Interviewer: A lone tyrosine, set between an isoleucine and a proline in a loop, marks this site on a bacterial mRNA interferase. The binder is a nanobody, and both chains are numbered sequentially, with no antibody scheme.

The target is: MGVVAKRFDVFLVNLDPTIGSEIQKTRPCVIVSPDEMNRYISTVIIAPMTTRGRIYPTRVICQFQGKDGQIVIDQIRTVDKSRLVKKIGQISQEEQREVLDILAEMFAE

The starting nanobody is: EVQVVESGGGLVQPGGSLRLSCAASGFTFDDDSYIVAWYRQAPGNQHERVAIIFFDSIKRYPDSVKGRFTISRDNAKNTGYLQMNSLKSEDTAVYYCARPQEEPSSGPLKIYWGQGTQVTVSS

Here is the predicted structure of the unmutated complex.
């Protein structure tokens, strides 16, 4: 596939099928996996973005394409690159720092 | 009608302190939905979040202000606060309060912004 996915790019991603309160359908998602993985492995790790739902400490308040929303770090998942529909942007540097801080906190001892 | 109003800005010398207030009204209050965030923006820069307090009282700060700024809230007054100590010229900015209004579980996210309060740190 010719699509290049870099960390902190925002892609439209096909997330179906899903279960329960997981975010569904084709959605903007942030690539959170490192570029070493993104270049050489057939999957990437994504965090979905949404304009809905409760704000938790595991989520980043963001603005993307003029809309308020959040990056849902508590729903990161591995997806095959074939699920990546198209790149639609990149999150801001401030949002990138917040994503990394939350990932570090979630997996710290 | 939801209103978010900041106050407490002003002119202060380096090393000084200010306490900002964020009063909100018109919210449908819920025991677990009270989140306050503070952002700042200096001319020519992107806005930066400088503090957030979550419904469970977890607080976050970027390294640029950690140890100098403290966020708090008073649920009875529906008011958030930002205590700013050891102020530096780099802290000069317009400070904005952001108040999310969230519905239980899966409702639309709506963030209400105040109009901002100027903080100027100058000798």
């Amino acid at each position: 596939m010719g699509v290049v996915a870099k960390r902190f790019d925002v892609f439209l991603v096909n997330l179906d099928p899903t279960i329960g309160s997981e975010i569904q359908k084709t959605r903007p998602c942030v690539i959170v996996s490192p570029d070493e993985m993104n270049r050489y492995i057939s999957t990437v790790i994504i965090a979905p973005m949404t304009t809905r739902g409760r704000i938790y400490p595991t989520r980043v308040i963001c603005q993307f394409q003029g809309k308020d929303g959040q990056i849902v770090i508590d729903q990161i998942r591995t997806v095959d690159k074939s699920r990546l529909v198209k790149k639609i942007g990149q999150i801001s540097q401030e949002e990138q720092r917040e994503v990394l801080d939350i990932l570090a906190e979630m997996f710290a001892e | 009608e939801v209103q978010v109003v900041e106050s407490g800005g002003g002119l202060v010398q380096p090393g000084g302190s200010l306490r900002l207030s964020c009063a909100a009204s018109g919210f449908t209050f819920d025991d677990d939905s009270y989140i306050v965030a503070w952002y700042r923006q200096a001319p020519g820069n992107q806005h930066e979040r400088v503090a957030i307090i979550f419904f469970d009282s977890i607080k976050r700060y970027p390294d640029s202000v950690k140890g100098r700024f403290t966020i708090s809230r008073d649920n009875a007054k529906n008011t958030g606060y930002l205590q700013m100590n050891s102020l530096k010229s780099e802290d000069t900015a317009v400070y904005y309060c952001a108040r999310p209004q969230e519905e239980p579980s899966s409702g639309p996210l709506k963030i209400y912004w105040g109009q901002g309060t100027q903080v100027t740190v100058s000798s």

What are the comparisons based on?

Designer: All structures, and all gains or losses in binding, are computed rather than measured. Each variant is compared with the parent sequence, meaning the best design so far.

Interviewer: In the binder's CDR2, Ile58 rests against target Pro57. What does Ile58→Phe do?

Designer: It is expected to help, and it enters the parent sequence. Phe58 touches the same proline, and its flat aromatic face probably fits the proline ring better.

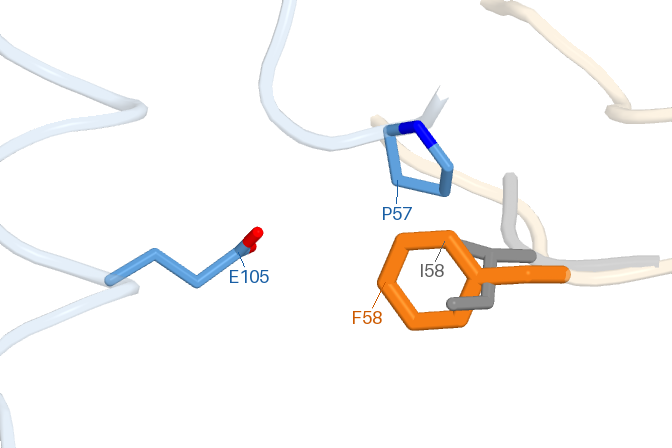
Ile58→Phe near target Pro57 and Glu105, with the old side chain gray, the new one orange and target residues blue. Dashes in these pictures mark polar contacts in a single prediction; the text follows the consensus of the predictions, so the two can differ.

Interviewer: Binder Phe54, also in CDR2, lies against target Ile55, Tyr56 and Pro57. What about Phe54→Ser?

Designer: Predicted binding is sharply reduced, so Phe54 stays. No reliable bound arrangement emerges. A small polar serine presumably leaves that nonpolar stretch of loop uncovered.

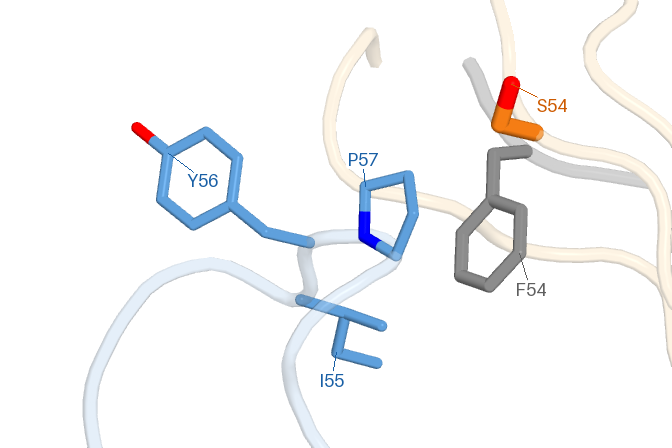
Phe54→Ser, overlaid on the parent's pose, with target Ile55, Tyr56 and Pro57.

Interviewer: In CDR3, Lys110 only grazes target Asp68. How does Lys110→Met fare?

Designer: That variant is expected to be a far weaker binder, and its placement is uncertain. Losing a positive charge near the aspartate may matter, but so slight a contact doesn't explain so large an effect.

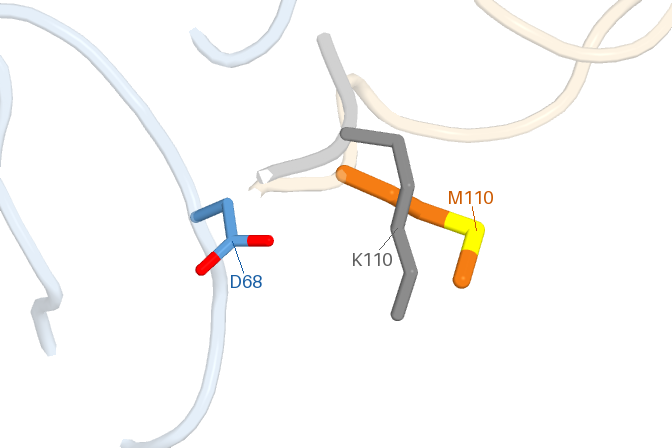
Lys110→Met, overlaid on the parent's pose, beside target Asp68.

Interviewer: Binder Leu109 makes a backbone hydrogen bond with target Thr51 and nestles against target Ile55, Gly69 and Gln70. What happens with Leu109→Phe?

Designer: The nanobody is predicted to bind much more weakly, and leucine is retained. There is no trustworthy complex to inspect, but the rigid ring may be too bulky for that space.

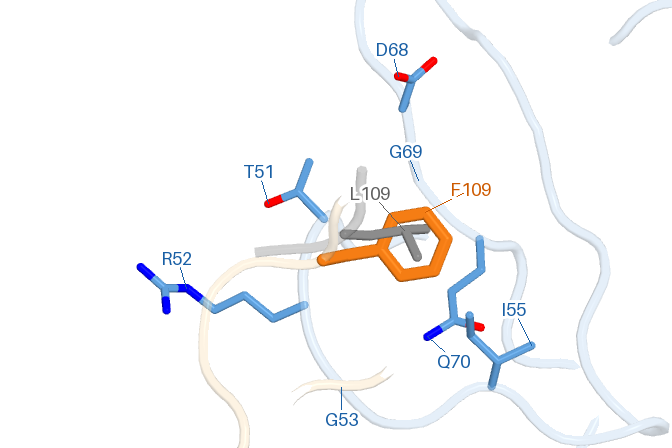
Leu109→Phe among target Thr51, Ile55, Gly69 and Gln70.

Interviewer: Ile35 in CDR1 contacts target Ile55, while Ile52 in CDR2 brushes target Ile61. What comes of Ile35→Leu + Ile52→Met?

Designer: The pair is expected to hurt and is dropped. Both new residues keep those contacts, but binder Phe55 loses touch with target Tyr56. The altered shapes may shift neighboring side chains, though neither substitution can be blamed alone.

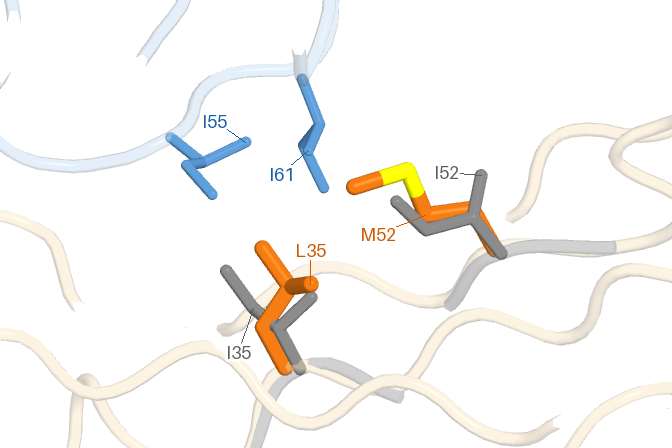
Ile35→Leu + Ile52→Met with target Ile55 and Ile61.

Interviewer: Pro108 in CDR3 makes only glancing contact with target Thr51 and Arg52. And Pro108→Glu?

Designer: Predicted binding is improved, so Glu108 joins Phe58 in the parent sequence. It hydrogen-bonds to target Thr51 and forms a salt bridge with target Arg52. The gain likely comes from giving those polar residues a complementary partner.

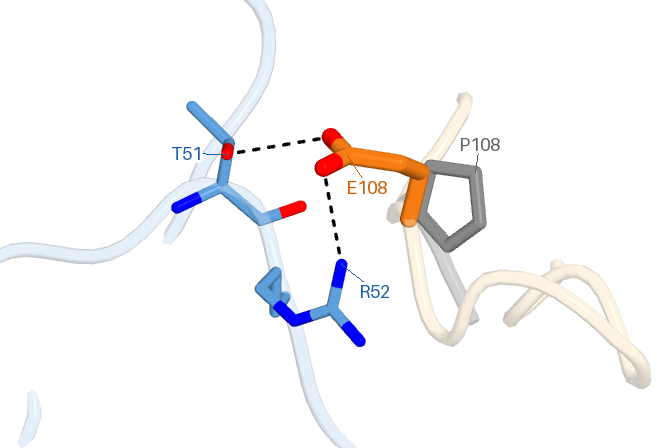
Pro108→Glu beside target Thr51 and Arg52.

Interviewer: Glu108→Asp shortens the side chain making that hydrogen bond and salt bridge. What follows?

Designer: Predicted binding is essentially unchanged, and Glu108 stays. Aspartate keeps the bridge to target Arg52 without the bond to Thr51, suggesting that the charge is what counts.

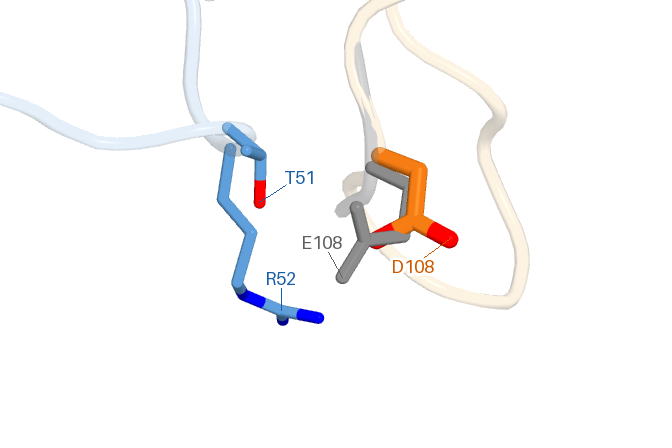
Glu108→Asp beside target Thr51 and Arg52.

Interviewer: Arg60 in CDR2 hydrogen-bonds to the backbone of target Pro57. On a target helix, it also touches Ile102 and forms a salt bridge with Glu105. What does Arg60→Glu do?

Designer: It is expected to hurt badly, so arginine remains. Glu60 has only a faint contact with target Pro57. Reversing the charge removes the bridge and probably brings repulsion from target Glu105.

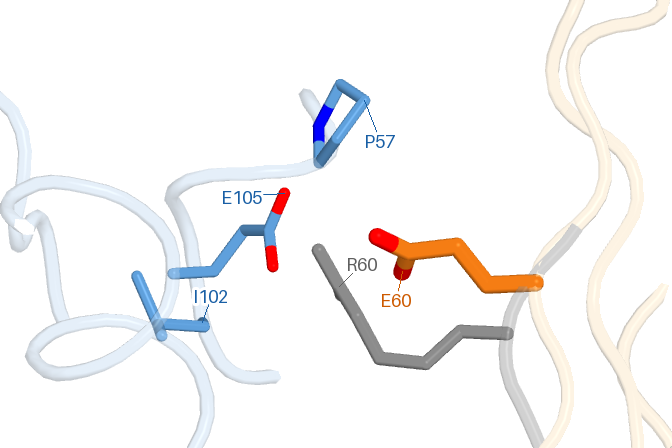
Arg60→Glu with target Pro57, Ile102 and Glu105.

Interviewer: In CDR3, Glu102 now lies against target Gly53, and Leu109 still meets target Thr51, Ile55, Gly69 and Gln70. How about Glu102→Val + Leu109→Ile?

Designer: This variant is predicted to bind more tightly, and both substitutions carry forward. Val102 touches target Ile55 as well as Gly53. Ile109 keeps the leucine's contacts, including the backbone bond, and adds packing against target Thr51 and Arg52. Compact, branched nonpolar side chains seem to fit this loop closely, though the credit can't be divided between them.

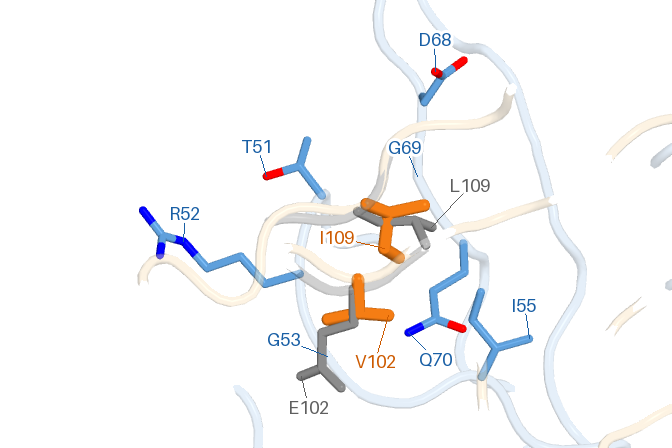
Glu102→Val + Leu109→Ile among target Thr51, Arg52, Gly53, Ile55, Gly69 and Gln70.

Interviewer: Binder Phe54 now covers target Tyr56 and Pro57, and binder Phe58 shares that proline. What about Phe54→Tyr + Phe58→Arg?

Designer: Binding is predicted to stay about level, so the parent sequence stands. Both new residues keep the same partners. Tyrosine preserves the ring, and arginine's long, flat-ended side chain may cover the proline much as phenylalanine does. Opposing effects could also be canceling.

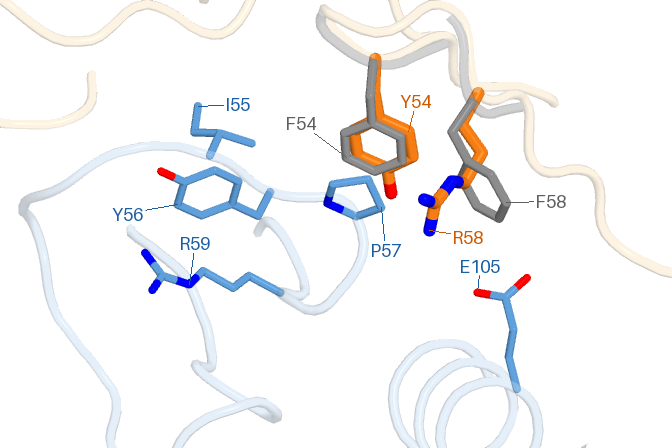
Phe54→Tyr + Phe58→Arg near target Tyr56, Pro57, Arg59 and Glu105.

Interviewer: Suppose the ring against target Tyr56 and Pro57 becomes a branched chain, with Phe54→Ile?

Designer: That is expected to be a weaker binder and is set aside. Ile54 reaches target Pro57 but not Tyr56, while binder Phe55 picks up a contact with the proline. Being hydrophobic apparently isn't enough without the ring's reach.

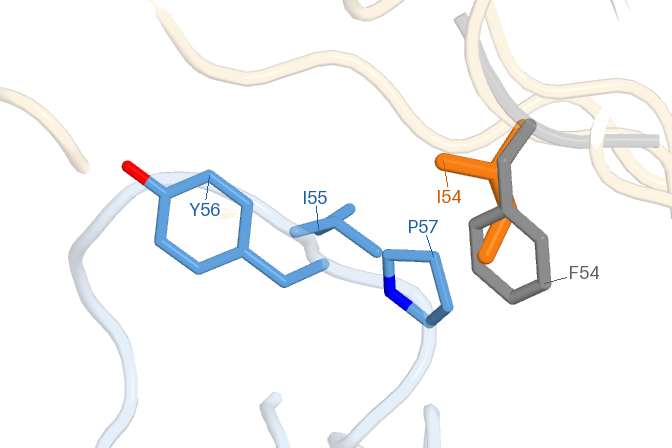
Phe54→Ile with target Ile55, Tyr56 and Pro57.

Interviewer: Asp30 in CDR1 has no consistent partner, while binder Phe54 sits on target Tyr56 and Pro57. What does Asp30→Ser + Phe54→Tyr give?

Designer: Little change in predicted binding, so neither is adopted. Ser30 also lacks a steady partner, and Tyr54 touches target Ile55, Tyr56 and Pro57. Elsewhere, binder Glu108 loses its hydrogen bond to target Thr51, and binder Ile109 its contact with target Ile55. Tyrosine again looks acceptable, though it comes with a second substitution.

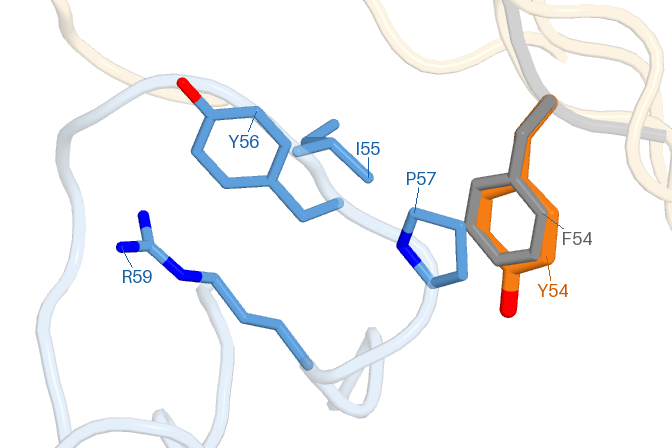
Phe54→Tyr with target Ile55, Tyr56, Pro57 and Arg59.

Interviewer: The adjacent binder ring, Phe55, leans on target Tyr56. How does Phe55→Ser compare?

Designer: It is expected to make little difference, and the parent sequence keeps Phe55. Serine makes no lasting contact, so this ring appears dispensable, unlike its neighbor. A contact in a model doesn't necessarily contribute much.

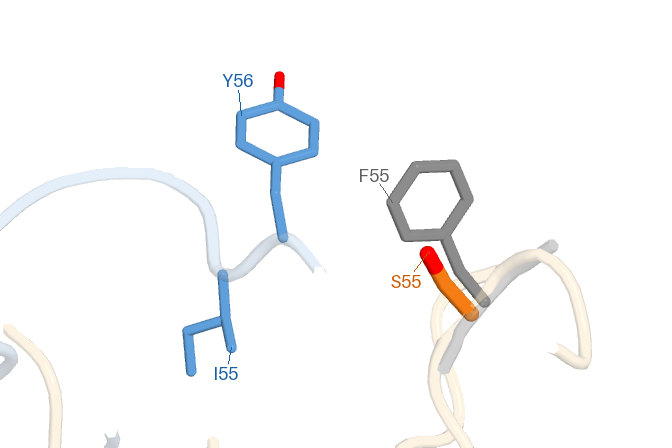
Phe55→Ser beside target Ile55 and Tyr56.

Interviewer: Binder Ile109 touches target Thr51, Arg52, Ile55, Gly69 and Gln70. Binder Ile111 lies against target Ile61 and Asp68, with a backbone hydrogen bond to the latter. What about Ile109→His + Ile111→Ala?

Designer: Predicted binding is greatly reduced, so both isoleucines stay. The variant can't be placed with confidence. A polar ring at 109 may fit poorly, and alanine probably leaves a gap over the target's strands, but their effects aren't separated.

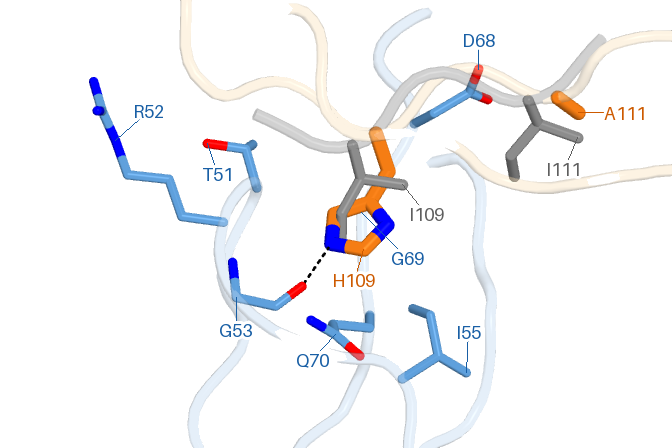
Ile109→His + Ile111→Ala among target Thr51, Arg52, Ile55, Asp68, Gly69 and Gln70.

Interviewer: Back at the binder's contact with target Tyr56 and Pro57, what does Phe54→Val do?

Designer: The variant is predicted to bind far more weakly and is not kept. Val54 touches only target Pro57. Binder Phe55 gains that proline too, while binder Glu108 loses its bond to target Thr51. Together with serine, isoleucine and tyrosine, this suggests that position 54 needs a large ring to span the loop.

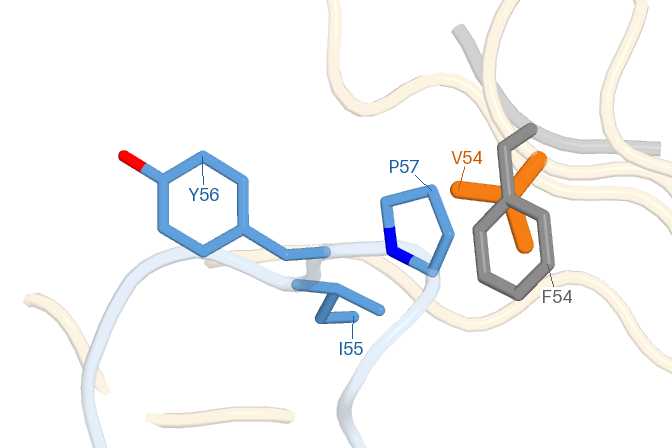
Phe54→Val with target Ile55, Tyr56 and Pro57.

Interviewer: Binder Arg60 still links target Pro57, Ile102 and Glu105. And Arg60→His?

Designer: Predicted binding is about the same, so Arg60 stays. His60 gives up the arginine's interactions but hydrogen-bonds to target Glu105. Binder Gln46 gains a hydrogen bond to the backbone of target Gln93, and binder Glu108 loses its bond to target Thr51. A hydrogen-bond donor facing target Glu105 may suffice, which would also fit the glutamate result.

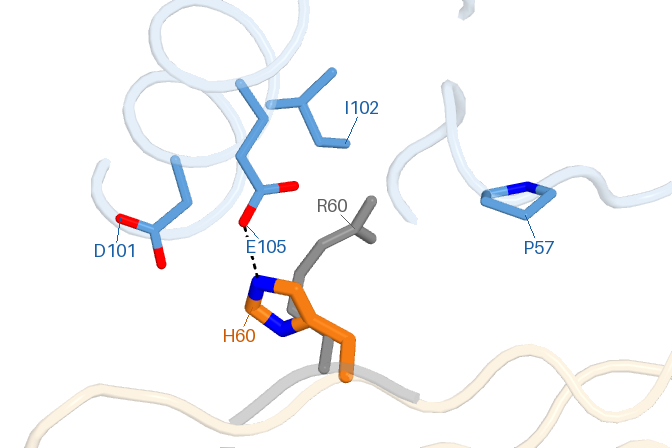
Arg60→His near target Pro57, Asp101, Ile102 and Glu105.

Interviewer: Which design ranks highest overall?

Designer: The one carrying Ile58→Phe + Glu102→Val + Pro108→Glu + Leu109→Ile. It is expected to be a much stronger binder than the start, and its interface is modelled with confidence.

Its sequence is: EVQVVESGGGLVQPGGSLRLSCAASGFTFDDDSYIVAWYRQAPGNQHERVAIIFFDSFKRYPDSVKGRFTISRDNAKNTGYLQMNSLKSEDTAVYYCARPQVEPSSGEIKIYWGQGTQVTVSS

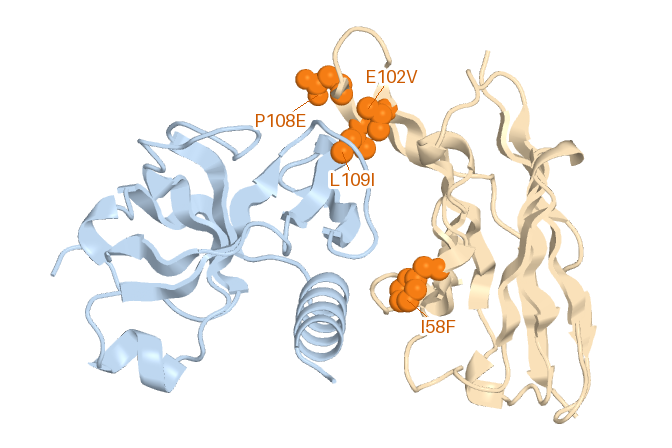
The final complex, with the target pale blue, the binder pale orange and side chains that differ from the start as orange spheres.

Interviewer: So what does this target want from a binder?

Designer: The predictions favor gripping the target loop from Thr51 to Pro57 with both CDR2 and CDR3. In CDR2, that means an aromatic ring at 54, across target Tyr56 and Pro57, and a broad side chain such as phenylalanine at 58. Position 60 suits arginine or histidine facing target Glu105, while 55 can do without its ring.

In CDR3, they favor an acidic residue at 108 for target Arg52, and branched nonpolar side chains at 102, 109 and 111, although that evidence comes mostly from paired substitutions. Backbone hydrogen bonds to target Thr51 and Gly53 accompany this packing.

They disfavor small or nonaromatic residues at binder position 54, a negative charge at 60, phenylalanine at 109 and methionine in place of Lys110, along with the pairs Ile35→Leu + Ile52→Met and Ile109→His + Ile111→Ala.